Substitutions in an antibody Fv modelled against a DUF4911 domain-containing protein

The binder, an antibody Fv, covers a patch of β-strands on a DUF4911 domain-containing protein from Thermaceae, along with nearby loops and a stretch of helix. All structures and binding outcomes here are computed predictions, and none comes from an assay.

Target sequence: MRVLFVEGKDGEALRRLARSFPHPYRLFYRPEQGLYLLEVWAYTPEVEAAAAGLEGVRAWSFELLEEGQRVS

Starting design: VH: EVQLVQSGAEVKKPGESLKISCKGSGYTFTNYPISWVRQMPGKGLEWMGFIYSYLGLINYAPSFQGQVTISADKSISTAYLQWSSLKASDTAMYYCARESPPNYSSGYDSWGQGTLVTVSS VL: DIQMTQSPSSLSASVGDRVTITCRASQSIEDELAWYQQKPGKAPKLLIYAASSLHSGVPSRFSGSGSGTDFTLTISSLQPEDFATYYCQQEVYGPSTFGQGTKVEIK

In silico complex, binder last:
């Protein structure tokens, strides 16, 4: 399953992004970087375009592994 | 079915090291954060931190930062909580818990049975 | 950090009573709140997620309400098996936090 990650300083903006879609999500805080990390359990053109519309964020997708080795 | 099985009760002395474990089964271990929760005798629940093995992400509650180490061994689907030097005030029940599947938005839907750690001279 | 404050710390009630427990967050957490039940010697059990959604297998006498900072867990008609300690929890972002707990005792 492929997920979308979005990283940025504005946790409220990331939460609003995630809640605008019916997809499950997780939101993490990374204290060392002072950034929020959003994980959306959907990778669709609509979600990707919405993420691209946010200022000051970095977005990428990743395939969740079955139990085992992590992809880097 | 999702199961979290913790290591057995420990009786230790102040200054000793300890590493307790939480083994997950019935799901893809690396895809779900595992949190550690402390409950001191007669007290409430305290969130200690989590590990999300897939991302290599580890967060600690401020009061536990530098006090414990959270880690995992992905090859055996096991999370760990570790002290380098135990104190009497570390006497507590320690739970591991898995974050709910993403379709439930929040909460811990699966908990380990707990590991009682007793630290006394 | 977001502080979670429960009220009351304890209460005594009889079987059949309506019980209300409140939880207040120090900042808005929208609806990202969970409620747990814990009996002595047992791990906590998820009751309510997303402030008002009933977890699978939880009796319908449990309900949750609220958004923003003020939340309520209600037991419409207390049963003998409901004597326990109840905790609220948030983990929207930042360090996750639990309320201090509310012990529901037999009167």
């Amino acid at each position: 399953m492929r997920v979308l990650f979005v990283e940025g300083k504005d946790g409220e903006a990331l939460r609003r992004l995630a809640r605008s879609f019916p997809h499950p999500y997780r939101l993490f805080y990374r204290p060392e970087q002072g950034l929020y990390l959003l994980e959306v359990w959907a990778y669709t053109p609509e979600v990707e375009a919405a993420a691209a519309g946010l200022e000051g964020v970095r977005a990428w997708s990743f395939e969740l592994l079955e139990e085992g080795q992590r992809v880097s | 079915e999702v199961q979290l099985v913790q290591s057995g009760a420990e009786v230790k002395k102040p200054g000793e090291s300890l590493k307790i474990s939480c083994k997950g089964s019935g799901y893809t271990f690396t895809n779900y954060p595992i949190s550690w929760v402390r409950q001191m005798p007669g007290k409430g629940l305290e969130w200690m931190g989590f590990i999300y093995s897939y991302l290599g992400l580890i967060n600690y509650a401020p009061s536990f930062q530098g006090q414990v180490t959270i880690s995992a061994d992905k090859s055996i689907s096991t999370a760990y909580l570790q002290w380098s030097s135990l104190k009497a005030s570390d006497t507590a029940m320690y739970y591991c818990a898995r974050e709910s599947p993403p379709n439930y938005s929040s909460g811990y839907d699966s908990w380990g049975q707990g590991t009682l750690v007793t630290v006394s001279s | 950090d977001i502080q979670m404050t429960q009220s009351p710390s304890s209460l005594s009630a009889s079987v059949g009573d309506r019980v209300t427990i409140t939880c207040r967050a120090s900042q808005s957490i929208e609806d990202e709140l969970a409620w747990y039940q814990q009996k002595p010697g047992k791990a906590p059990k998820l009751l309510i997620y997303a402030a008002s959604s009933l977890h699978s297998g939880v009796p319908s006498r449990f309900s949750g309400s609220g958004s923003g900072t003020d939340f309520t867990l209600t037991i419409s008609s207390l049963q003998p098996e409901d004597f326990a300690t109840y905790y609220c929890q948030q983990e929207v972002y930042g360090p996750s936090t639990f309320g201090q707990g509310t012990k529901v005792e037999i009167k």

Binder residues carry the prefix H: (heavy chain) or L: (light chain), and target residues have none. Numbering is sequential along each chain and follows no antibody scheme. In the starting model, the heavy chain covers F5, R26, F28, W41 and L64, while the light chain faces the helical residues R15 and R19. Each variant is made from, and compared with, the best design so far, called the current lead.

1. H:N31Y replaces a CDR-H1 asparagine that rests against L64 and forms backbone-mediated hydrogen bonds with R26 and L65. The prediction is probably no real difference in affinity, and the starting design remains the lead. Tyrosine keeps both hydrogen bonds but loses the L64 contact. Bonds that rely on backbone atoms may be fairly indifferent to the side chain.

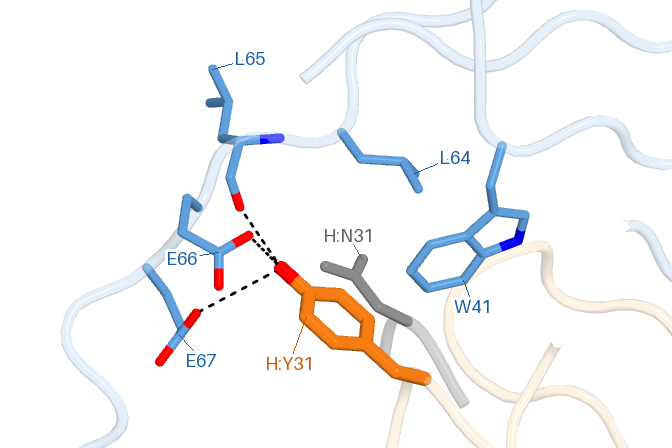
H:N31Y near W41, L64 and L65, with the old side chain in gray, the new one in orange and target residues in blue. The close-ups each come from a single predicted structure, whose polar contacts are dashed; the discussion ignores those that don't recur across predictions.

2. H:S100A removes the hydroxyl from a CDR-H3 serine that only grazes R26. Versus the current lead, the variant is predicted to bind better, and it is carried forward. Alanine makes no lasting target contact, the pose shifts, and L:E32 loses its hydrogen bond to Y25. The contacts do not explain the gain, which may come indirectly from how the loop sits.

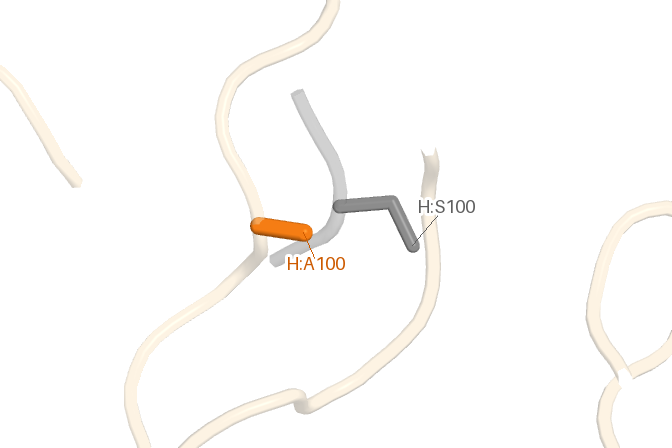
H:S100A, with no target residue close enough to be drawn.

3. H:T28N and L:E30W alter a CDR-H1 threonine that brushes L65, E66 and E67, and a CDR-L1 glutamate salt-bridged to R15 and R19. This form is predicted to grip the target about as tightly, so the lead stands. Asparagine hydrogen-bonds to the L65 backbone, tryptophan lies against R19, and L:E32 regains its bond to Y25. These contacts may offset the lost salt bridges.

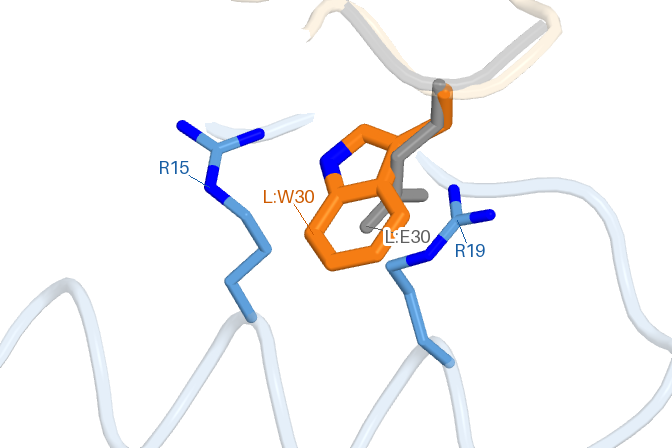
L:E30W beside R15 and R19, with the old binder laid onto the new pose.

4. H:N31Y is now paired with H:Y54L in CDR-H2. In the current lead, the backbone of H:N31 bonds to R26 and H:Y54 touches F62. The pair is expected to leave the binder better able to bind, and both substitutions are kept. H:Y31 lies against F62 and L64, while H:L54 retains the F62 contact. Leucine may fit this nonpolar patch more easily than tyrosine. H:N31Y alone made little difference earlier, but H:Y54L is not tested alone, so the two may act together.

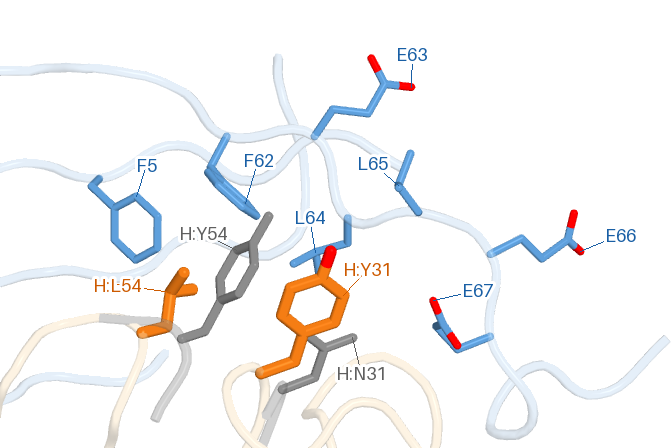
H:N31Y and H:Y54L near F5, F62, L64 and L65.

5. H:L55I changes a CDR-H2 leucine that nestles among F5, F28 and L37 and bonds to R30 through its backbone. The model points to a probable loss in affinity, and the substitution is dropped. Isoleucine still meets F5 and L37 but loses F28 and the hydrogen bond. Branching closer to the backbone likely gives it a poorer fit in this hydrophobic cluster.

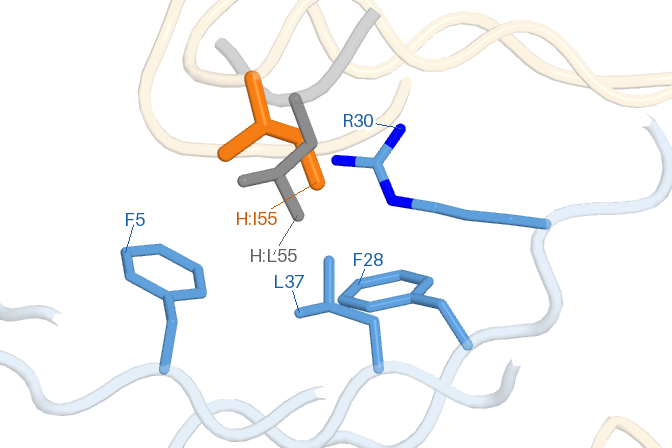
H:L55I among F5, F28, R30 and L37.

6. H:G26P and H:P101D replace a CDR-H1 glycine with no regular target contact and a CDR-H3 proline that leans on W41. Against the current lead, predicted binding is far worse, and neither is kept. The model finds no reliable pose, so new contacts cannot be assigned. Proline may strain a backbone suited to glycine, or aspartate may be unwelcome beside the tryptophan ring, but the effects cannot be separated.

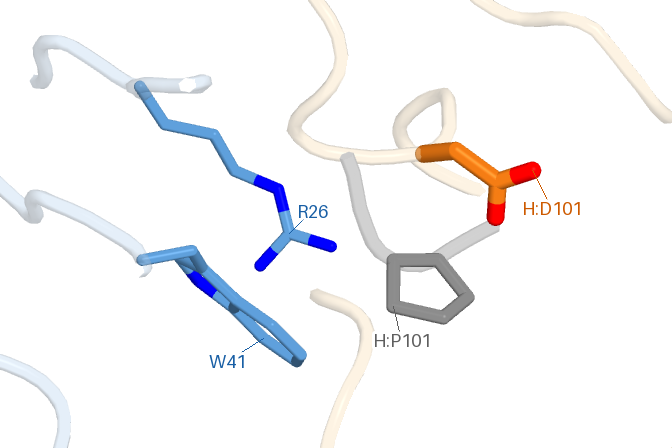
H:P101D near R26 and W41.

7. H:L57D and L:P95I change a CDR-H2 leucine lying against F28 and R30, and a CDR-L3 proline that makes no consistent target contact. The modelled grip is far tighter, and this variant becomes the lead. Aspartate gives up F28 but forms a salt bridge with R30, while isoleucine reaches the Y29 ring. L:E32 also pairs with R19. Either the complementary charge or the added nonpolar contact could account for the gain.

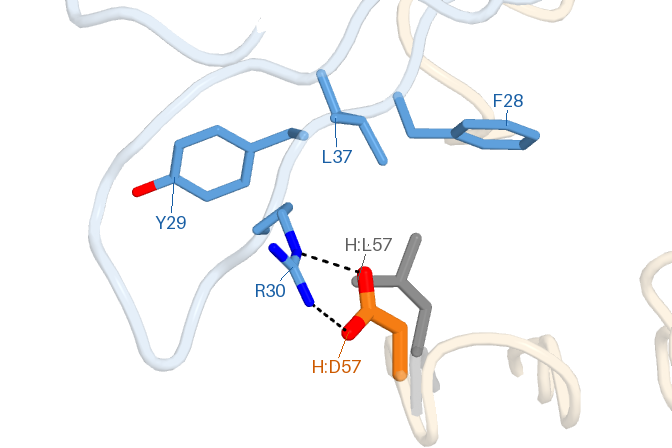
H:L57D near F28, Y29, R30 and L37.

8. H:Y52N and H:Y104F replace a CDR-H2 tyrosine that hydrogen-bonds to R26 and E39 and touches F28, and a CDR-H3 tyrosine without a stable contact. The variant is expected to be about as able to bind, and the lead is unchanged. Asparagine keeps only the E39 bond, whereas phenylalanine meets P22 and Y25. The new packing may compensate for the lost contacts, so H:Y52 is not shown to be dispensable.

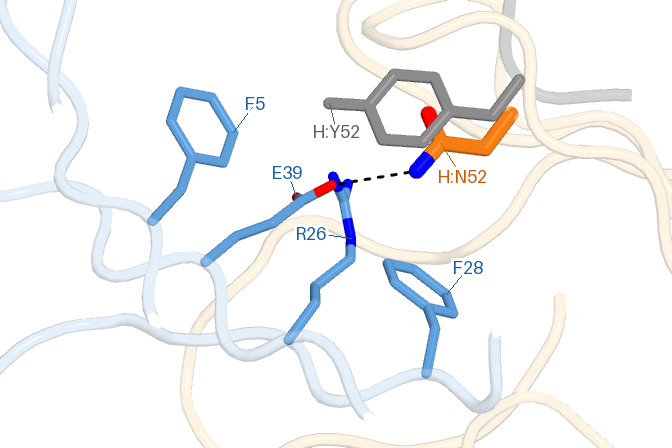
H:Y52N near F5, R26, F28 and E39.

9. H:Y31N and H:D57L restore two starting residues, removing a tyrosine that contacts R26, L64 and L65 and the aspartate paired with R30. Computed affinity probably does not really change, and the lead keeps H:Y31 and H:D57. Asparagine reproduces the tyrosine's contacts, and leucine again covers F28 and R30. The salt bridge therefore seems replaceable, which points to L:P95I as the likelier source of the large gain in variant 7.

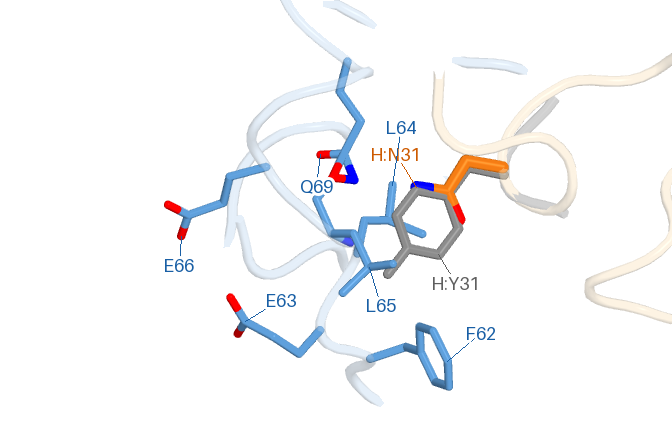
H:Y31N near F62, L64, L65 and E66.

10. H:Y104S removes a CDR-H3 ring that has no persistent hold on the target. The variant is predicted to bind about as well as the current lead and is not adopted. Serine makes no steady contact either, suggesting that the tyrosine adds little to the interface.

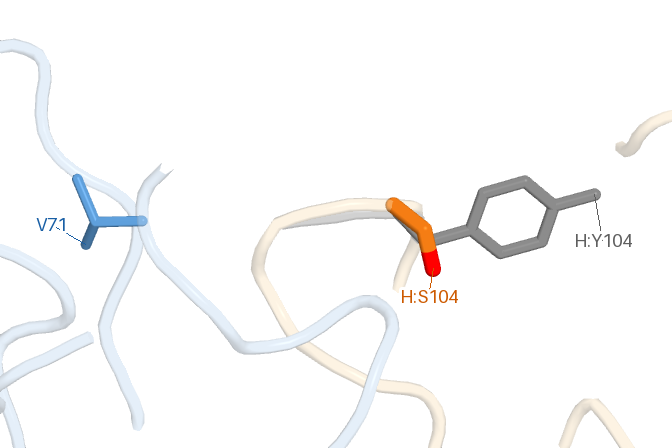
H:Y104S near V71.

11. H:L55G and L:E30Y remove the leucine that touches F5 and a glutamate that pairs with R19 but lies close to the like-charged E12. This form is predicted to hold the target far less tightly and is set aside. Glycine offers only a backbone bond to R30. Tyrosine hydrogen-bonds to E12 and touches R15, but the salt bridges from both L:E30 and L:E32 to R19 disappear. Loss of the leucine is the stronger suspect, since isoleucine there was also unfavorable and variant 3 tolerated an aromatic replacement for L:E30. Neither substitution is isolated, however.

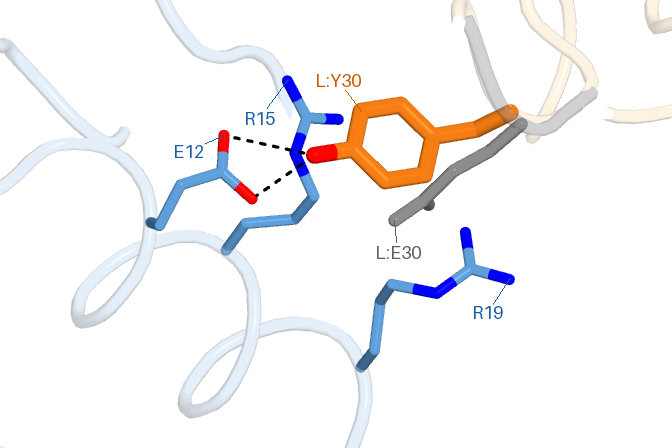
L:E30Y beside E12, R15 and R19.

12. H:P33Y and H:D57H change a CDR-H1 proline seated against F28 and the aspartate bridged to R30. The binder is expected to be far less able to bind, and the lead stands. Tyrosine finds no lasting contact, histidine touches F28 and R30, and neighboring loops lose contacts with P24, P31 and W41. Histidine's contacts match those of the tolerated leucine, so the bulky replacement for H:P33 is the likelier cause, though histidine may contribute.

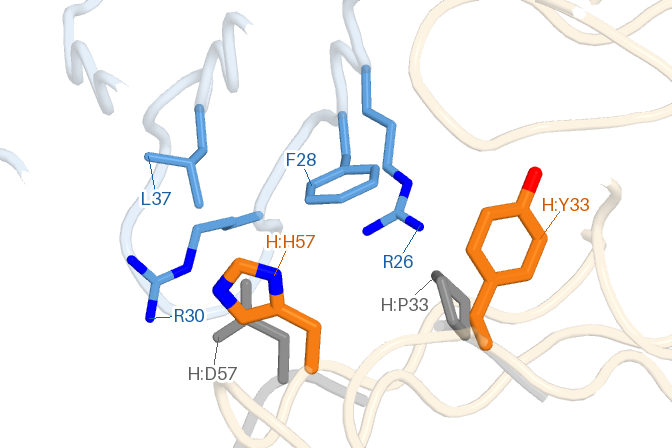
H:D57H and H:P33Y near R26, F28, R30 and L37.

13. L:G94S adds a side chain to a CDR-L3 glycine whose backbone hydrogen-bonds to that of L27. The calculation suggests no real difference in affinity, so glycine stays. Serine preserves that bond, adds another to the L27 backbone and touches F28. The L:E32 salt bridge to R19 is lost, which may cancel any benefit.

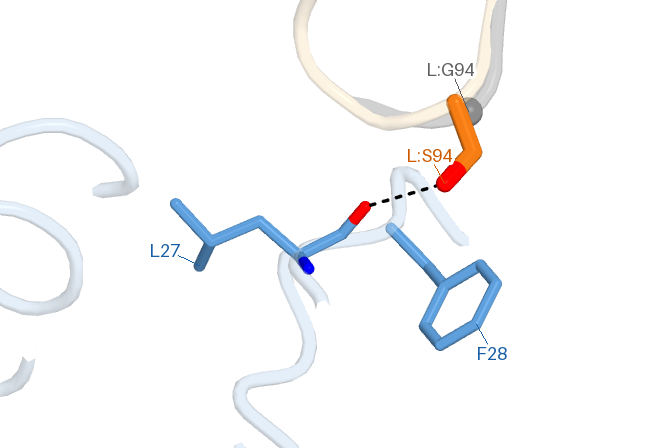
L:G94S beside L27 and F28.

14. H:Y32L and L:D31E alter a CDR-H1 tyrosine resting on W41 and a CDR-L1 aspartate paired with R19. Predicted binding is on a par with the current lead, which is retained. Leucine maintains the W41 contact, but the longer glutamate does not engage the target, and L:E32 also lets go of R19. This suggests that not every salt bridge to R19 is needed.

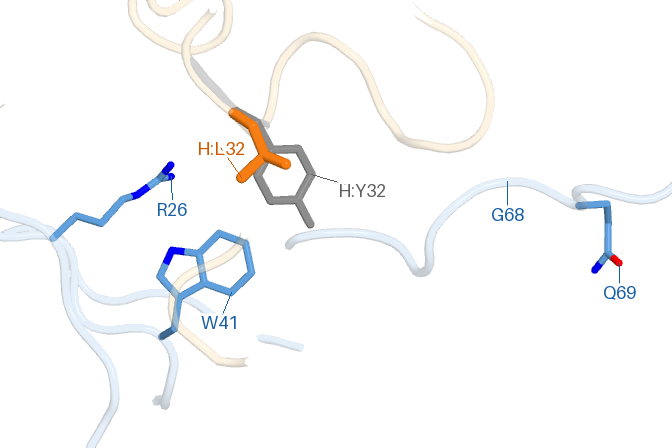
H:Y32L near R26, W41, G68 and Q69.

15. H:Y32R places a positive charge where the same tyrosine touches W41. The modelled grip is about as tight, and the lead does not change. Arginine leaves W41 and approaches the like-charged R26, while H:Y31 gains contact with L65 and H:L54 with L64. These small adjustments may absorb the expected repulsion.

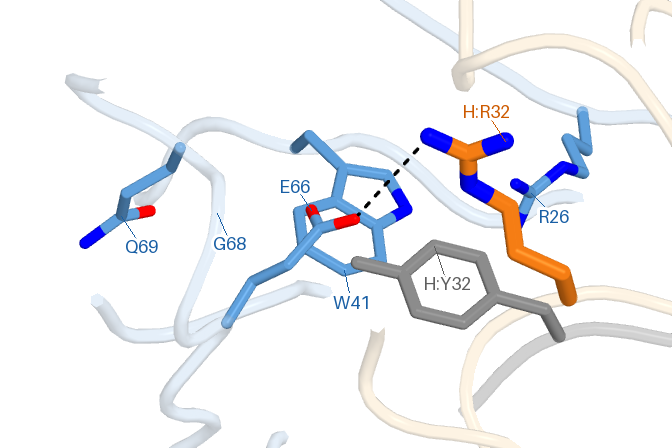
H:Y32R near R26, W41, E66 and Q69.

16. H:Y27R and L:G94Q replace a CDR-H1 tyrosine with no sustained target contact and the glycine bonded to L27. The variant is expected to be about equally able to bind and is not carried forward. Arginine only skims L65, and glutamine touches F28 while losing the backbone bond to L27. As with serine, a side chain in place of L:G94 appears to be tolerated without a net benefit.

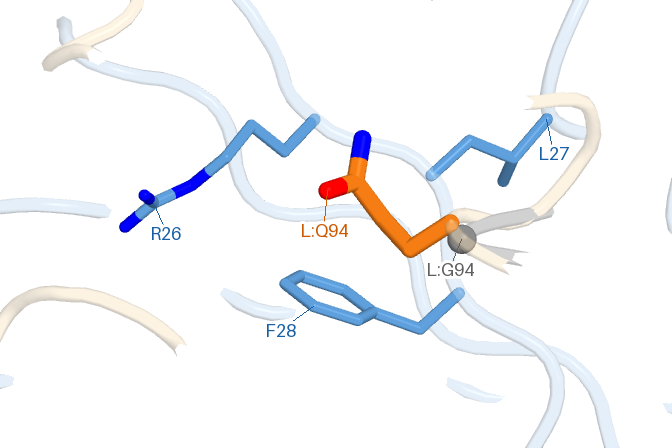
L:G94Q near R26, L27 and F28.

17. H:F50Y adds a hydroxyl to a CDR-H2 ring that lies against F28. Predicted affinity is probably much the same, and phenylalanine stays. Tyrosine makes only glancing contact with F28 and Y29, and its hydroxyl gains no hydrogen bond to the target, so it seems to add nothing useful.

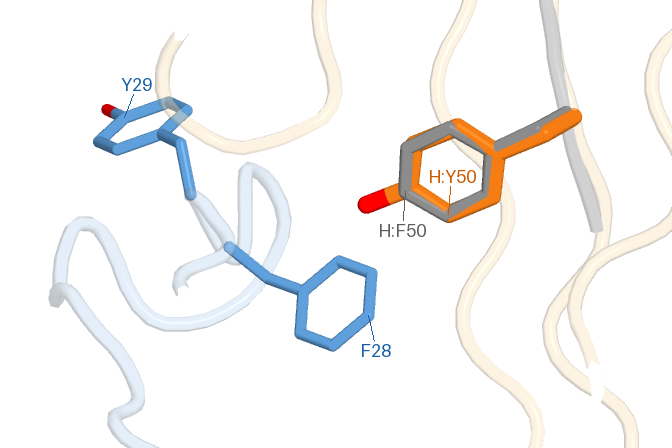
H:F50Y beside F28 and Y29.

The best design overall is variant 7, which carries H:N31Y, H:Y54L, H:L57D, H:S100A and L:P95I. It is predicted to bind far better than the starting design, and its interface is modelled with confidence.

Final design: VH: EVQLVQSGAEVKKPGESLKISCKGSGYTFTYYPISWVRQMPGKGLEWMGFIYSLLGDINYAPSFQGQVTISADKSISTAYLQWSSLKASDTAMYYCAREAPPNYSSGYDSWGQGTLVTVSS VL: DIQMTQSPSSLSASVGDRVTITCRASQSIEDELAWYQQKPGKAPKLLIYAASSLHSGVPSRFSGSGSGTDFTLTISSLQPEDFATYYCQQEVYGISTFGQGTKVEIK

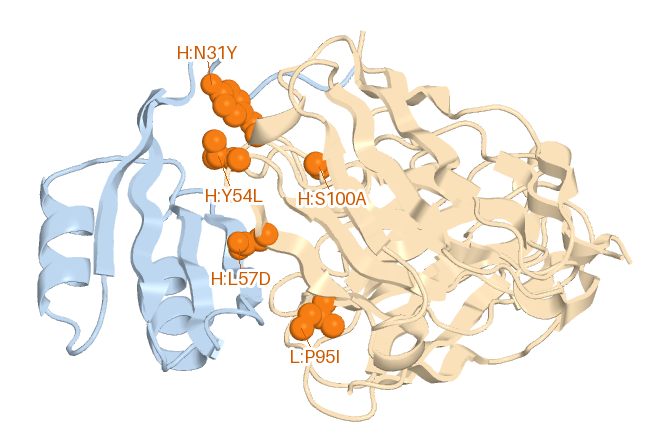
The final complex, with the target in pale blue, the binder in pale orange and side chains that differ from the start as orange spheres.

The predictions favor a binder that covers the target's exposed aromatic residues with well-fitted nonpolar side chains. These are leucine at H:55 against F5, leucine at H:54 against F62, proline at H:33 and an aromatic ring at H:50 against F28, and isoleucine at L:95 against Y29. CDR-H3 does well with alanine at H:100, while H:P102 and H:N103 cover P24 and W41. L:Y93 lies along L27, F28 and Y29 and hydrogen-bonds to E12 and the Y29 backbone, although no variant tests it.

Polar contacts appear more adaptable. H:Y52 bonds to R26 and E39, and acidic CDR-L1 residues complement R15 and R19, but individual bonds can be lost or traded with little predicted cost. H:57 accepts aspartate or leucine beside R30, and H:31, H:32, H:104 and L:94 tolerate quite different side chains. The predictions argue against isoleucine at H:55. With less certainty, because each came with a second substitution, they also disfavor glycine at H:55, a bulky ring at H:33, and the combination of H:G26P with H:P101D.